The binder covers one face of a β-sheet, and a few adjoining loops, on Immunity protein 50 of a Pseudomonas polymorphic toxin system. This surface mixes aromatic and aliphatic side chains with acidic and basic ones. All structures here are modelled, and every verdict on binding is a prediction drawn from them, not a measurement.

Target sequence: MSNLNSYPDASELFEFFCTEPSFFDGEKGHFAYEISVGSEGVLIFSFSVVEGWVQTVLKFKDNVVTKFLSEGISEVWISTGTDNALCARGGFNGSTVALRLRVYPDLCIDWSILED

The starting binder is a nanobody (VHH): QVQLVETGGGLVQTGGSLRLSCKASGRTSSIAVVGWFRQAPGKERDFVAKISWSDGTTTYADSVKGRFTISRDNASNMVYLLMNNLKPEDTAVYYCAADRVYSSLLNSPDDYDYWGQGTQVTVSS

A model of the two together, with the target as the first chain:
Amino acid sequence: MSNLNSYPDASELFEFFCTEPSFFDGEKGHFAYEISVGSEGVLIFSFSVVEGWVQTVLKFKDNVVTKFLSEGISEVWISTGTDNALCARGGFNGSTVALRLRVYPDLCIDWSILED
Amino acid sequence: QVQLVETGGGLVQTGGSLRLSCKASGRTSSIAVVGWFRQAPGKERDFVAKISWSDGTTTYADSVKGRFTISRDNASNMVYLLMNNLKPEDTAVYYCAADRVYSSLLNSPDDYDYWGQGTQVTVSS
């Protein structure tokens, strides 16, 4: 698997997450965003441009509730409309992996792997 | 993908010093953070210290701040934990851990994907 072919720029990501990245490594294009969810939850969204992966981690009271990382991601974009969502897509022969992430009005993390 | 091996544990007297080493091998270019955890008998693994792979930023648990120093040797893929002024409550198995994602909030064992086998540190009275 190779790098991301497309991804949102820093201003688009700032507008979507309402924060700067908590981590950045320019050589790998590693970004991590930390987003509060309610009073005791944290969403960590991270990706690597060079390595082509995307990860979501949801923590509640310091405990990991979900953790999912997919390699083989080729594109990340922000979908606008009724609600804004961060979307990612990639694939292996015969299957498509997809993420739809909504942070507002409430959190929804929707990963899927579907056969083509 | 990433293998971690700790060395340097042993028996030391109260007030003494010990240096733990962690050798990373395999796909080490994907590492963003290395940390040390410890587990005393009957207790959960507790955070000790971590170091960011990209800029060298260090974070310490309050119980070890000022006594322990984490450092990294870029040339050898080594991470060290220098432990000074050791106390009996520092007795534990010490684990090296690594992850491909850095965040200031990643201080729990569940946050780390790669682990070493652990090395015993025993501090006698």

Residues are numbered sequentially along each chain, not by an antibody scheme. Each round is built on and compared with the reference, meaning the best design so far. Substitutions always belong to the binder.

## Round 1: Position 54

S54T adds a methyl group to Ser54 in CDR2. The starting design has no reliable placement on the target, so this serine has no known partner. How does S54T affect the predicted favourability of binding?

It is essentially unaffected. The variant's placement is just as uncertain, suggesting that so conservative a change adds no anchor. Ser54 stays.

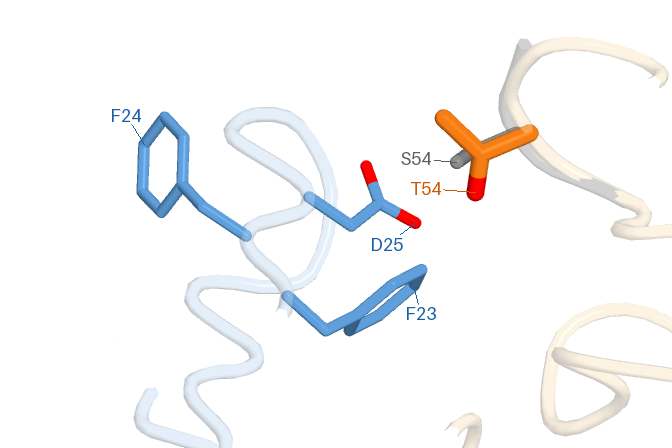
S54T near target Phe23, Phe24 and Asp25, with the old side chain gray, the new one orange and target residues blue. Throughout, dashed lines are the polar contacts of just the one model drawn; some don't hold up in repeat predictions, and the text doesn't count them.

## Round 2: Position 104

S104Y puts an aromatic ring in CDR3, where Ser104 likewise has no assignable contacts. Is this variant predicted to bind more tightly than the reference?

No, less tightly. The ring may be too bulky here, but with neither design reliably placed, contacts cannot say. Ser104 stays.

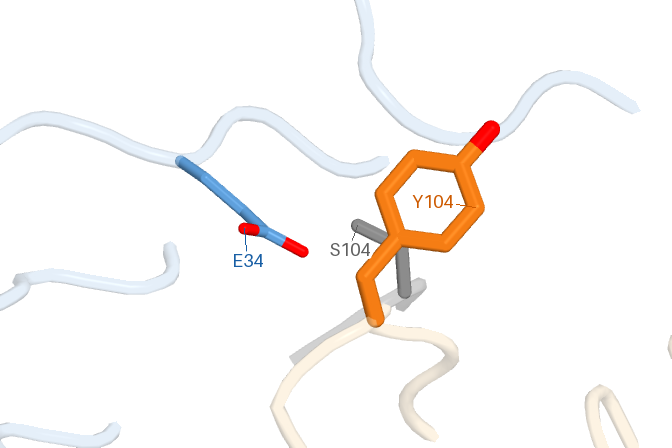
S104Y beside target Glu34.

## Round 3: Position 113

D113S removes a negative charge late in CDR3, again at a residue with no established partner. Would it change predicted binding?

Yes, the binder is expected to bind more strongly, and it now settles into a credible pose. Ser113 only grazes target Lys67, which hardly explains the gain, especially as aspartate would ordinarily suit a lysine. The effect may be indirect, through the loop's shape or charge. D113S enters the reference.

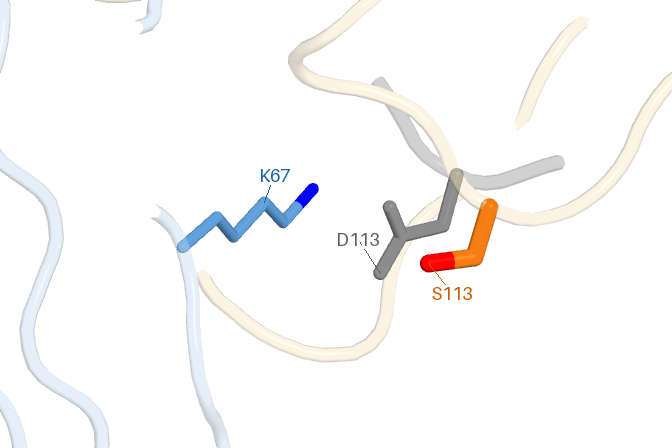
D113S beside target Lys67.

## Round 4: Position 31

I31E replaces Ile31 in CDR1, which makes a backbone hydrogen bond to target Lys28. What would you expect of this variant?

Expect weaker binding, likely. The model no longer places the binder reliably. Glutamate might seem a match for lysine, but the existing bond involves backbone, and the hydrophobic isoleucine may help hold the loop in position. Ile31 stays.

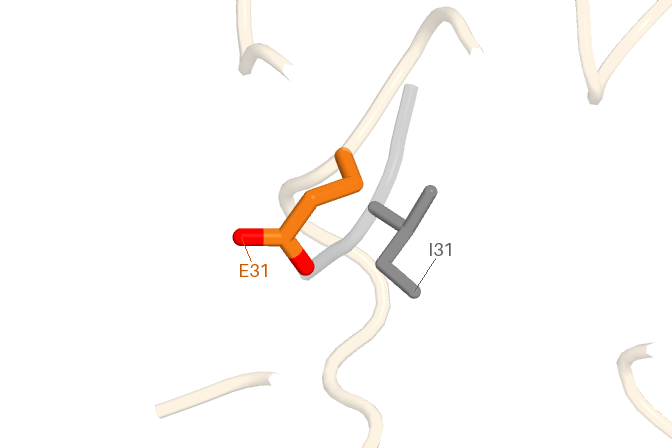
I31E, with no target residue near enough to be drawn.

## Round 5: Position 32

A32N changes Ala32 in CDR1, which lightly touches target Lys28 and His30. Relative to the reference, is the variant predicted to be tighter or looser?

Looser, and its pose becomes uncertain. A larger, polar amide may fit poorly where a methyl group sits close to the target. Ala32 stays.

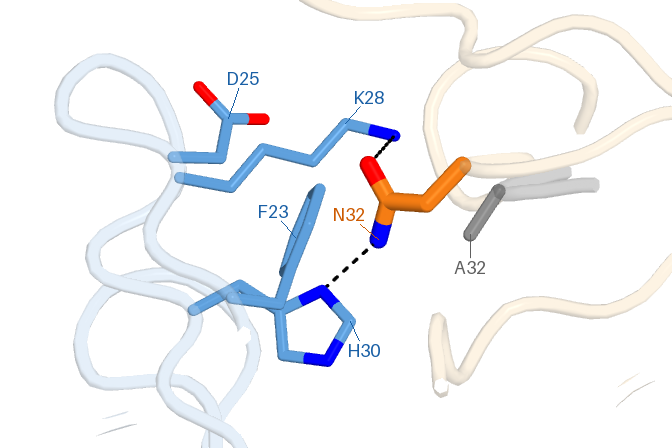
A32N among target Phe23, Asp25, Lys28 and His30.

## Round 6: Position 103

S103K alters Ser103 in CDR3, which hydrogen bonds to target Glu34 and rests against target Ile44. What happens to the computed favourability of binding?

It falls sharply, and no dependable pose remains. Lysine could in principle pair with Glu34, but its long chain probably cannot fit where the short hydroxyl does, and it would bring a charge close to hydrophobic Ile44. The substitution is dropped.

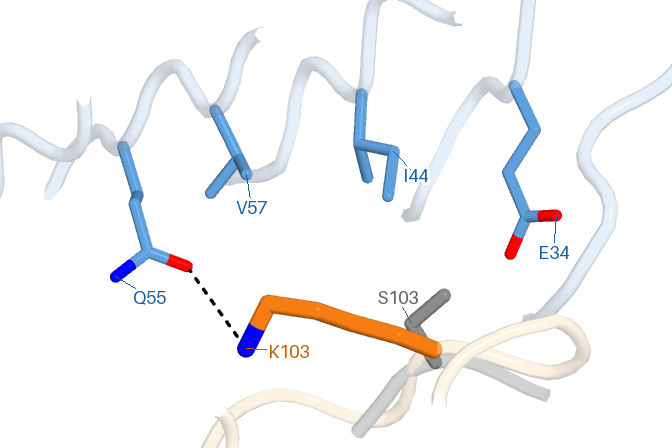
S103K among target Glu34, Ile44, Gln55 and Val57.

## Round 7: Position 102

Y102T replaces Tyr102 in CDR3, which packs against target Phe23. Does the modelled variant bind more tightly than the reference?

No, less tightly, and it cannot be placed with confidence. Threonine keeps a hydroxyl but lacks the broad ring that presumably makes tyrosine a good partner for phenylalanine. Tyr102 stays.

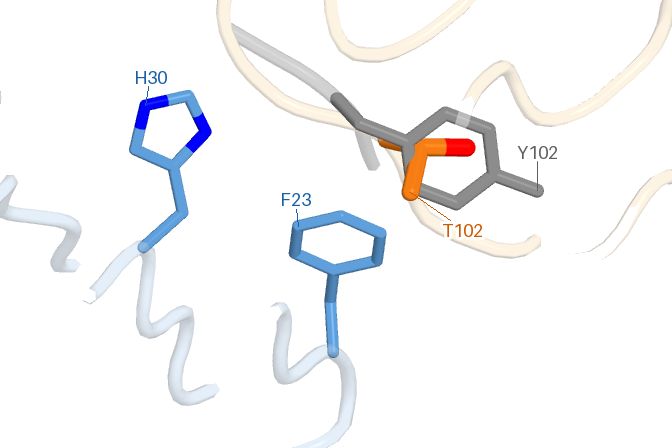
Y102T near target Phe23 and His30.

## Round 8: Position 103

S103L puts a hydrophobic side chain in place of the serine that contacts target Glu34 and Ile44. Would predicted binding differ from that of the reference?

Yes, it is weaker, again without a settled pose, though the drop is smaller than with lysine. Leucine might suit Ile44, but its side chain cannot hydrogen bond to Glu34. Both replacements are larger than serine, suggesting limited room. Ser103 stays.

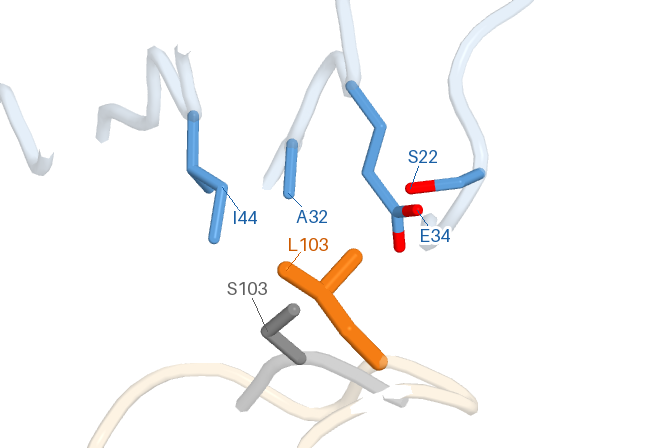
S103L among target Ser22, Ala32, Glu34 and Ile44.

## Round 9: Position 111

D111I replaces Asp111 in CDR3, which forms a salt bridge with target Lys59 and a backbone hydrogen bond to target Lys67. What would you expect from this exchange?

Expect roughly unchanged binding. Ile111 gives up the salt bridge, keeps the backbone bond and packs against target Val64, while binder Leu105 gains contact with Lys59. Elsewhere, binder Ser103 and Leu105 lose their contacts with target Glu34, and binder Ser54 leaves target Asp25. Gains and losses appear to cancel, and Asp111 stays.

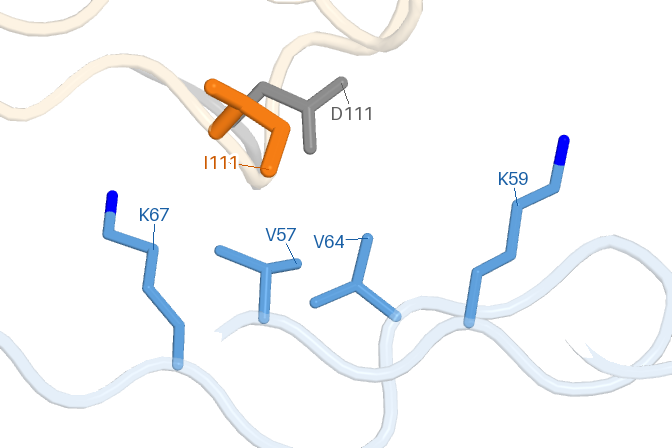
D111I among target Val57, Lys59, Val64 and Lys67.

## Round 10: Position 31

I31Q places a neutral amide at Ile31, the residue with a backbone hydrogen bond to target Lys28. Is the variant a tighter or a looser binder in the model?

Looser, with no trustworthy pose. Since glutamine and glutamate both lose, negative charge alone is unlikely to be the cause. The loop more probably depends on isoleucine's branched, hydrophobic side chain, which is retained.

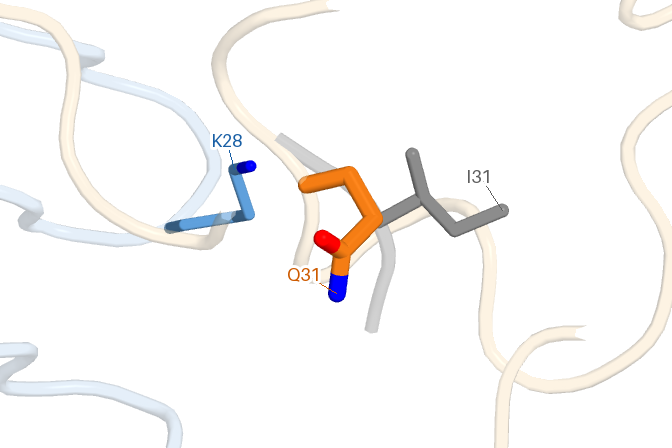
I31Q near target Lys28.

## Round 11: Position 106

L106F enlarges Leu106 in CDR3, which makes no persistent contact with the target. How is the predicted favourability of binding affected?

It rises greatly. Phe106 packs against target Ile44, which binder Ser103 no longer does, and binder Arg27 gains a salt bridge with target Glu71. The ring probably reaches a hydrophobic patch that leucine leaves poorly covered. L106F is carried forward.

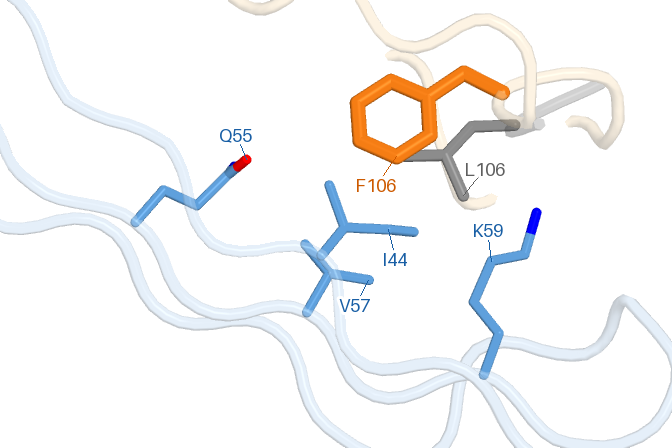
L106F among target Ile44, Gln55, Val57 and Lys59.

## Round 12: Position 99

D99E lengthens Asp99 in CDR3, which only brushes target Lys67. Is this variant computed to bind more tightly than the reference?

No, less tightly. Yet Glu99 forms a salt bridge with Lys67, and binder Ser103 regains its packing on target Ile44, so the contacts do not account for the loss. An added ion pair need not repay the cost of desolvating it or adjusting the loop. Asp99 stays.

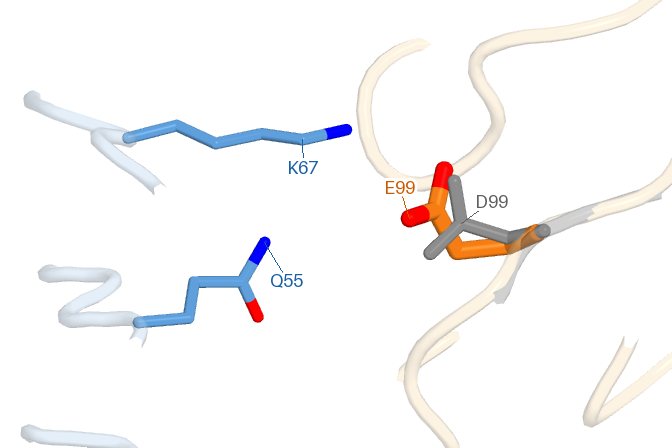
D99E near target Gln55 and Lys67.

## Round 13: Positions 102, 105 and 108

Y102P+L105Y+S108T changes three CDR3 residues. Tyr102 packs on target Phe23. Leu105 lies against target Glu34, Val42 and Ile44, with a backbone hydrogen bond to target Lys59. Ser108 skims target Lys59, Asp62 and Val64. Would the combination change predicted binding?

Yes, it is weaker. Pro102 still meets Phe23, Tyr105 keeps leucine's contacts except Ile44, and Thr108 only grazes Lys59 and Asp62. Binder Ser29, Ala32 and Asp99 gain interactions with target Glu51, Phe23 and Lys67, respectively. Meanwhile binder Ser54 and Val101 lose packing on target Asp25 and Gln55, and binder Asp110 loses its backbone bond to Lys67.

Losing the aromatic ring at 102 is a plausible cause, given Y102T, but the three effects cannot be separated. None of the substitutions is kept.

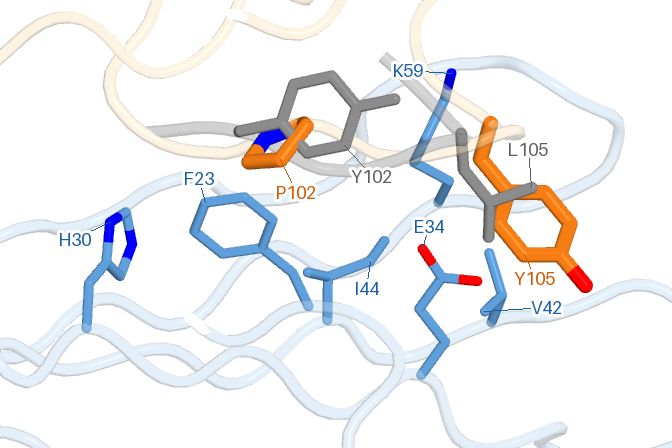
Y102P and L105Y among target Phe23, His30, Glu34, Val42, Ile44 and Lys59.

## Round 14: Position 30

S30I replaces Ser30 in CDR1, which sits in marginal contact with target Lys28 and Glu51. What would you expect here?

Expect stronger binding, probably. Ile30 touches the same residues just as lightly, so its own contacts explain little. Binder Arg100, however, now packs against target Trp53, hinting at a small adjustment in how the loops sit. S30I joins the reference.

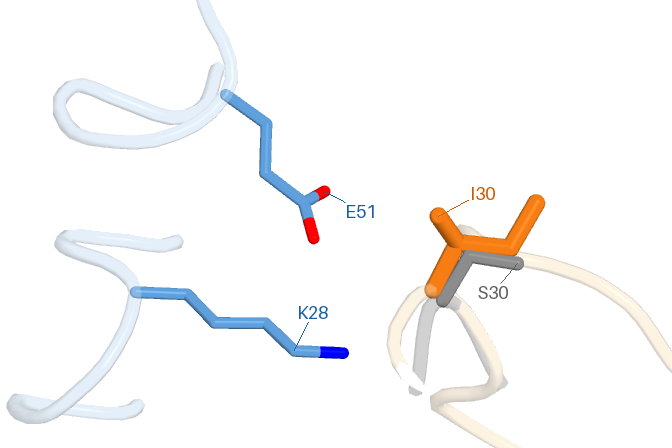
S30I near target Lys28 and Glu51.

## Round 15: Positions 30, 32 and 105

I30V+A32L+L105Y spans CDR1 and CDR3. Ile30 grazes target Lys28 and Glu51, and Ala32 grazes target Lys28 and His30. Leu105 packs on target Glu34, Val42 and Ile44 and makes its backbone bond to target Lys59. Is the variant predicted to be tighter or looser than the reference?

Looser. Val30 keeps the same light contacts, Leu32 presses against target Phe23, Lys28 and His30, and Tyr105 again gives up only Ile44. Binder Ser54 gains packing on Phe23, and binder Ser104 a backbone hydrogen bond to Glu34. But binder Arg27 loses its salt bridge with target Glu71, and binder Arg100 leaves target Trp53.

Extra bulk at 32 may displace the loops, which would fit the A32N result, though no substitution is isolated here. The set is dropped.

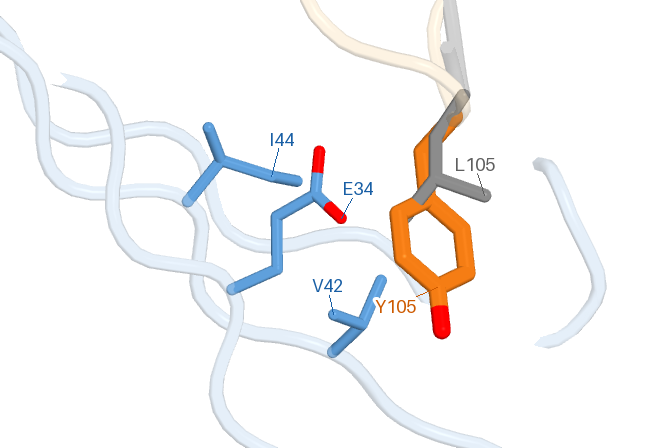
L105Y beside target Glu34, Val42 and Ile44.

## Round 16: Positions 29, 57 and 105

S29E+T57I+L105Y touches each CDR. Ser29 makes a backbone hydrogen bond to target Lys28, and Thr57 has no lasting target contact. Leu105 still packs on target Glu34, Val42 and Ile44, with its backbone bond to target Lys59. How does the computed favourability of binding respond?

It goes up. Glu29 preserves the backbone bond, Ile57 makes no stable contact, and Tyr105 keeps all of leucine's partners but Ile44. Binder Ser103 packs on Ile44 again, and binder Ser104 gains a backbone hydrogen bond to Glu34.

Glutamate may complement the charge of Lys28, although no salt bridge appears between them. L105Y also occurs in two losing combinations and is never tested alone, so credit belongs to the set. All three are carried forward.

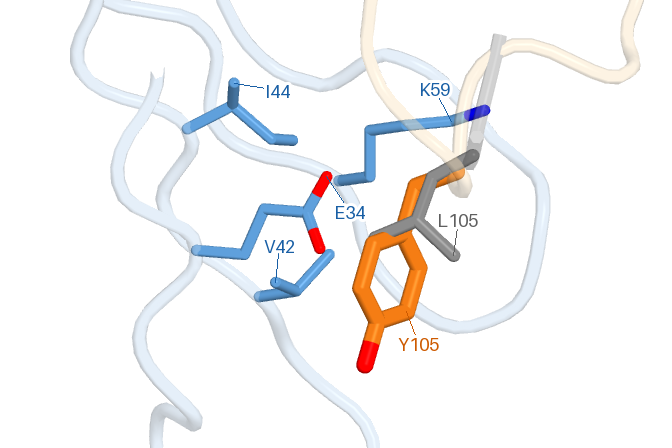
L105Y beside target Glu34, Val42, Ile44 and Lys59.

## What this target wants

The best design overall comes from round 16 and carries S29E+S30I+T57I+L105Y+L106F+D113S. It has a confidently modelled interface and is predicted to bind far better than the start.

Final sequence: QVQLVETGGGLVQTGGSLRLSCKASGRTEIIAVVGWFRQAPGKERDFVAKISWSDGITTYADSVKGRFTISRDNASNMVYLLMNNLKPEDTAVYYCAADRVYSSYFNSPDDYSYWGQGTQVTVSS

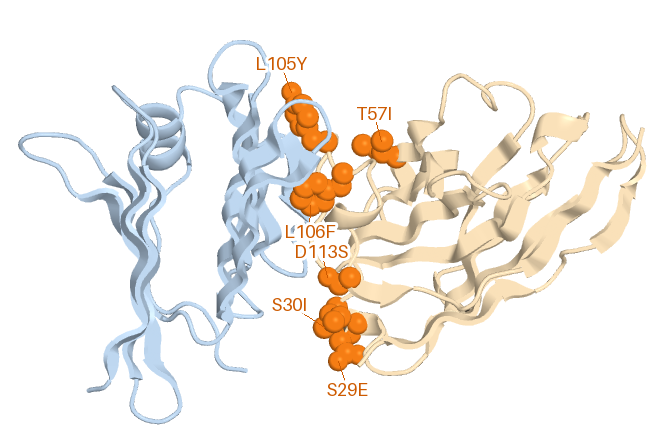
The final complex, with the target pale blue, the binder pale orange and side chains that differ from the start as orange spheres.

The predictions favor a CDR3 that covers the sheet's hydrophobic side chains. The clearest gain is an aromatic ring at binder position 106, which ends up against target Ile44 and Val57. Binder Tyr102 covers target Phe23, Tyr105 lies on Val42 and Glu34, and Val101 meets Trp53 and Gln55. Between these, small hydroxyl side chains at 103 and 104 hydrogen bond to target Glu34.

Polar contacts surround this core. Binder Arg100 pairs with target Glu51 and Glu71 while packing on Trp53 and Leu69, though it is never varied. Binder Ser108 bonds to the backbone of target Asp62, and binder Asp110 contacts target Val64 and Lys67. Binder Asp111 pairs with target Lys59, but isoleucine does about as well in the round that tests it. Serine is favored over aspartate at 113.

In CDR1, binder residues 29 to 31 hold target Lys28 through backbone hydrogen bonds, and the predictions prefer isoleucine at 30 and 31 and a small residue at 32. They argue against long polar side chains at 31, bulk at 32, 103 or 104, losing the aromatic ring at 102, and lengthening Asp99 merely to gain a salt bridge.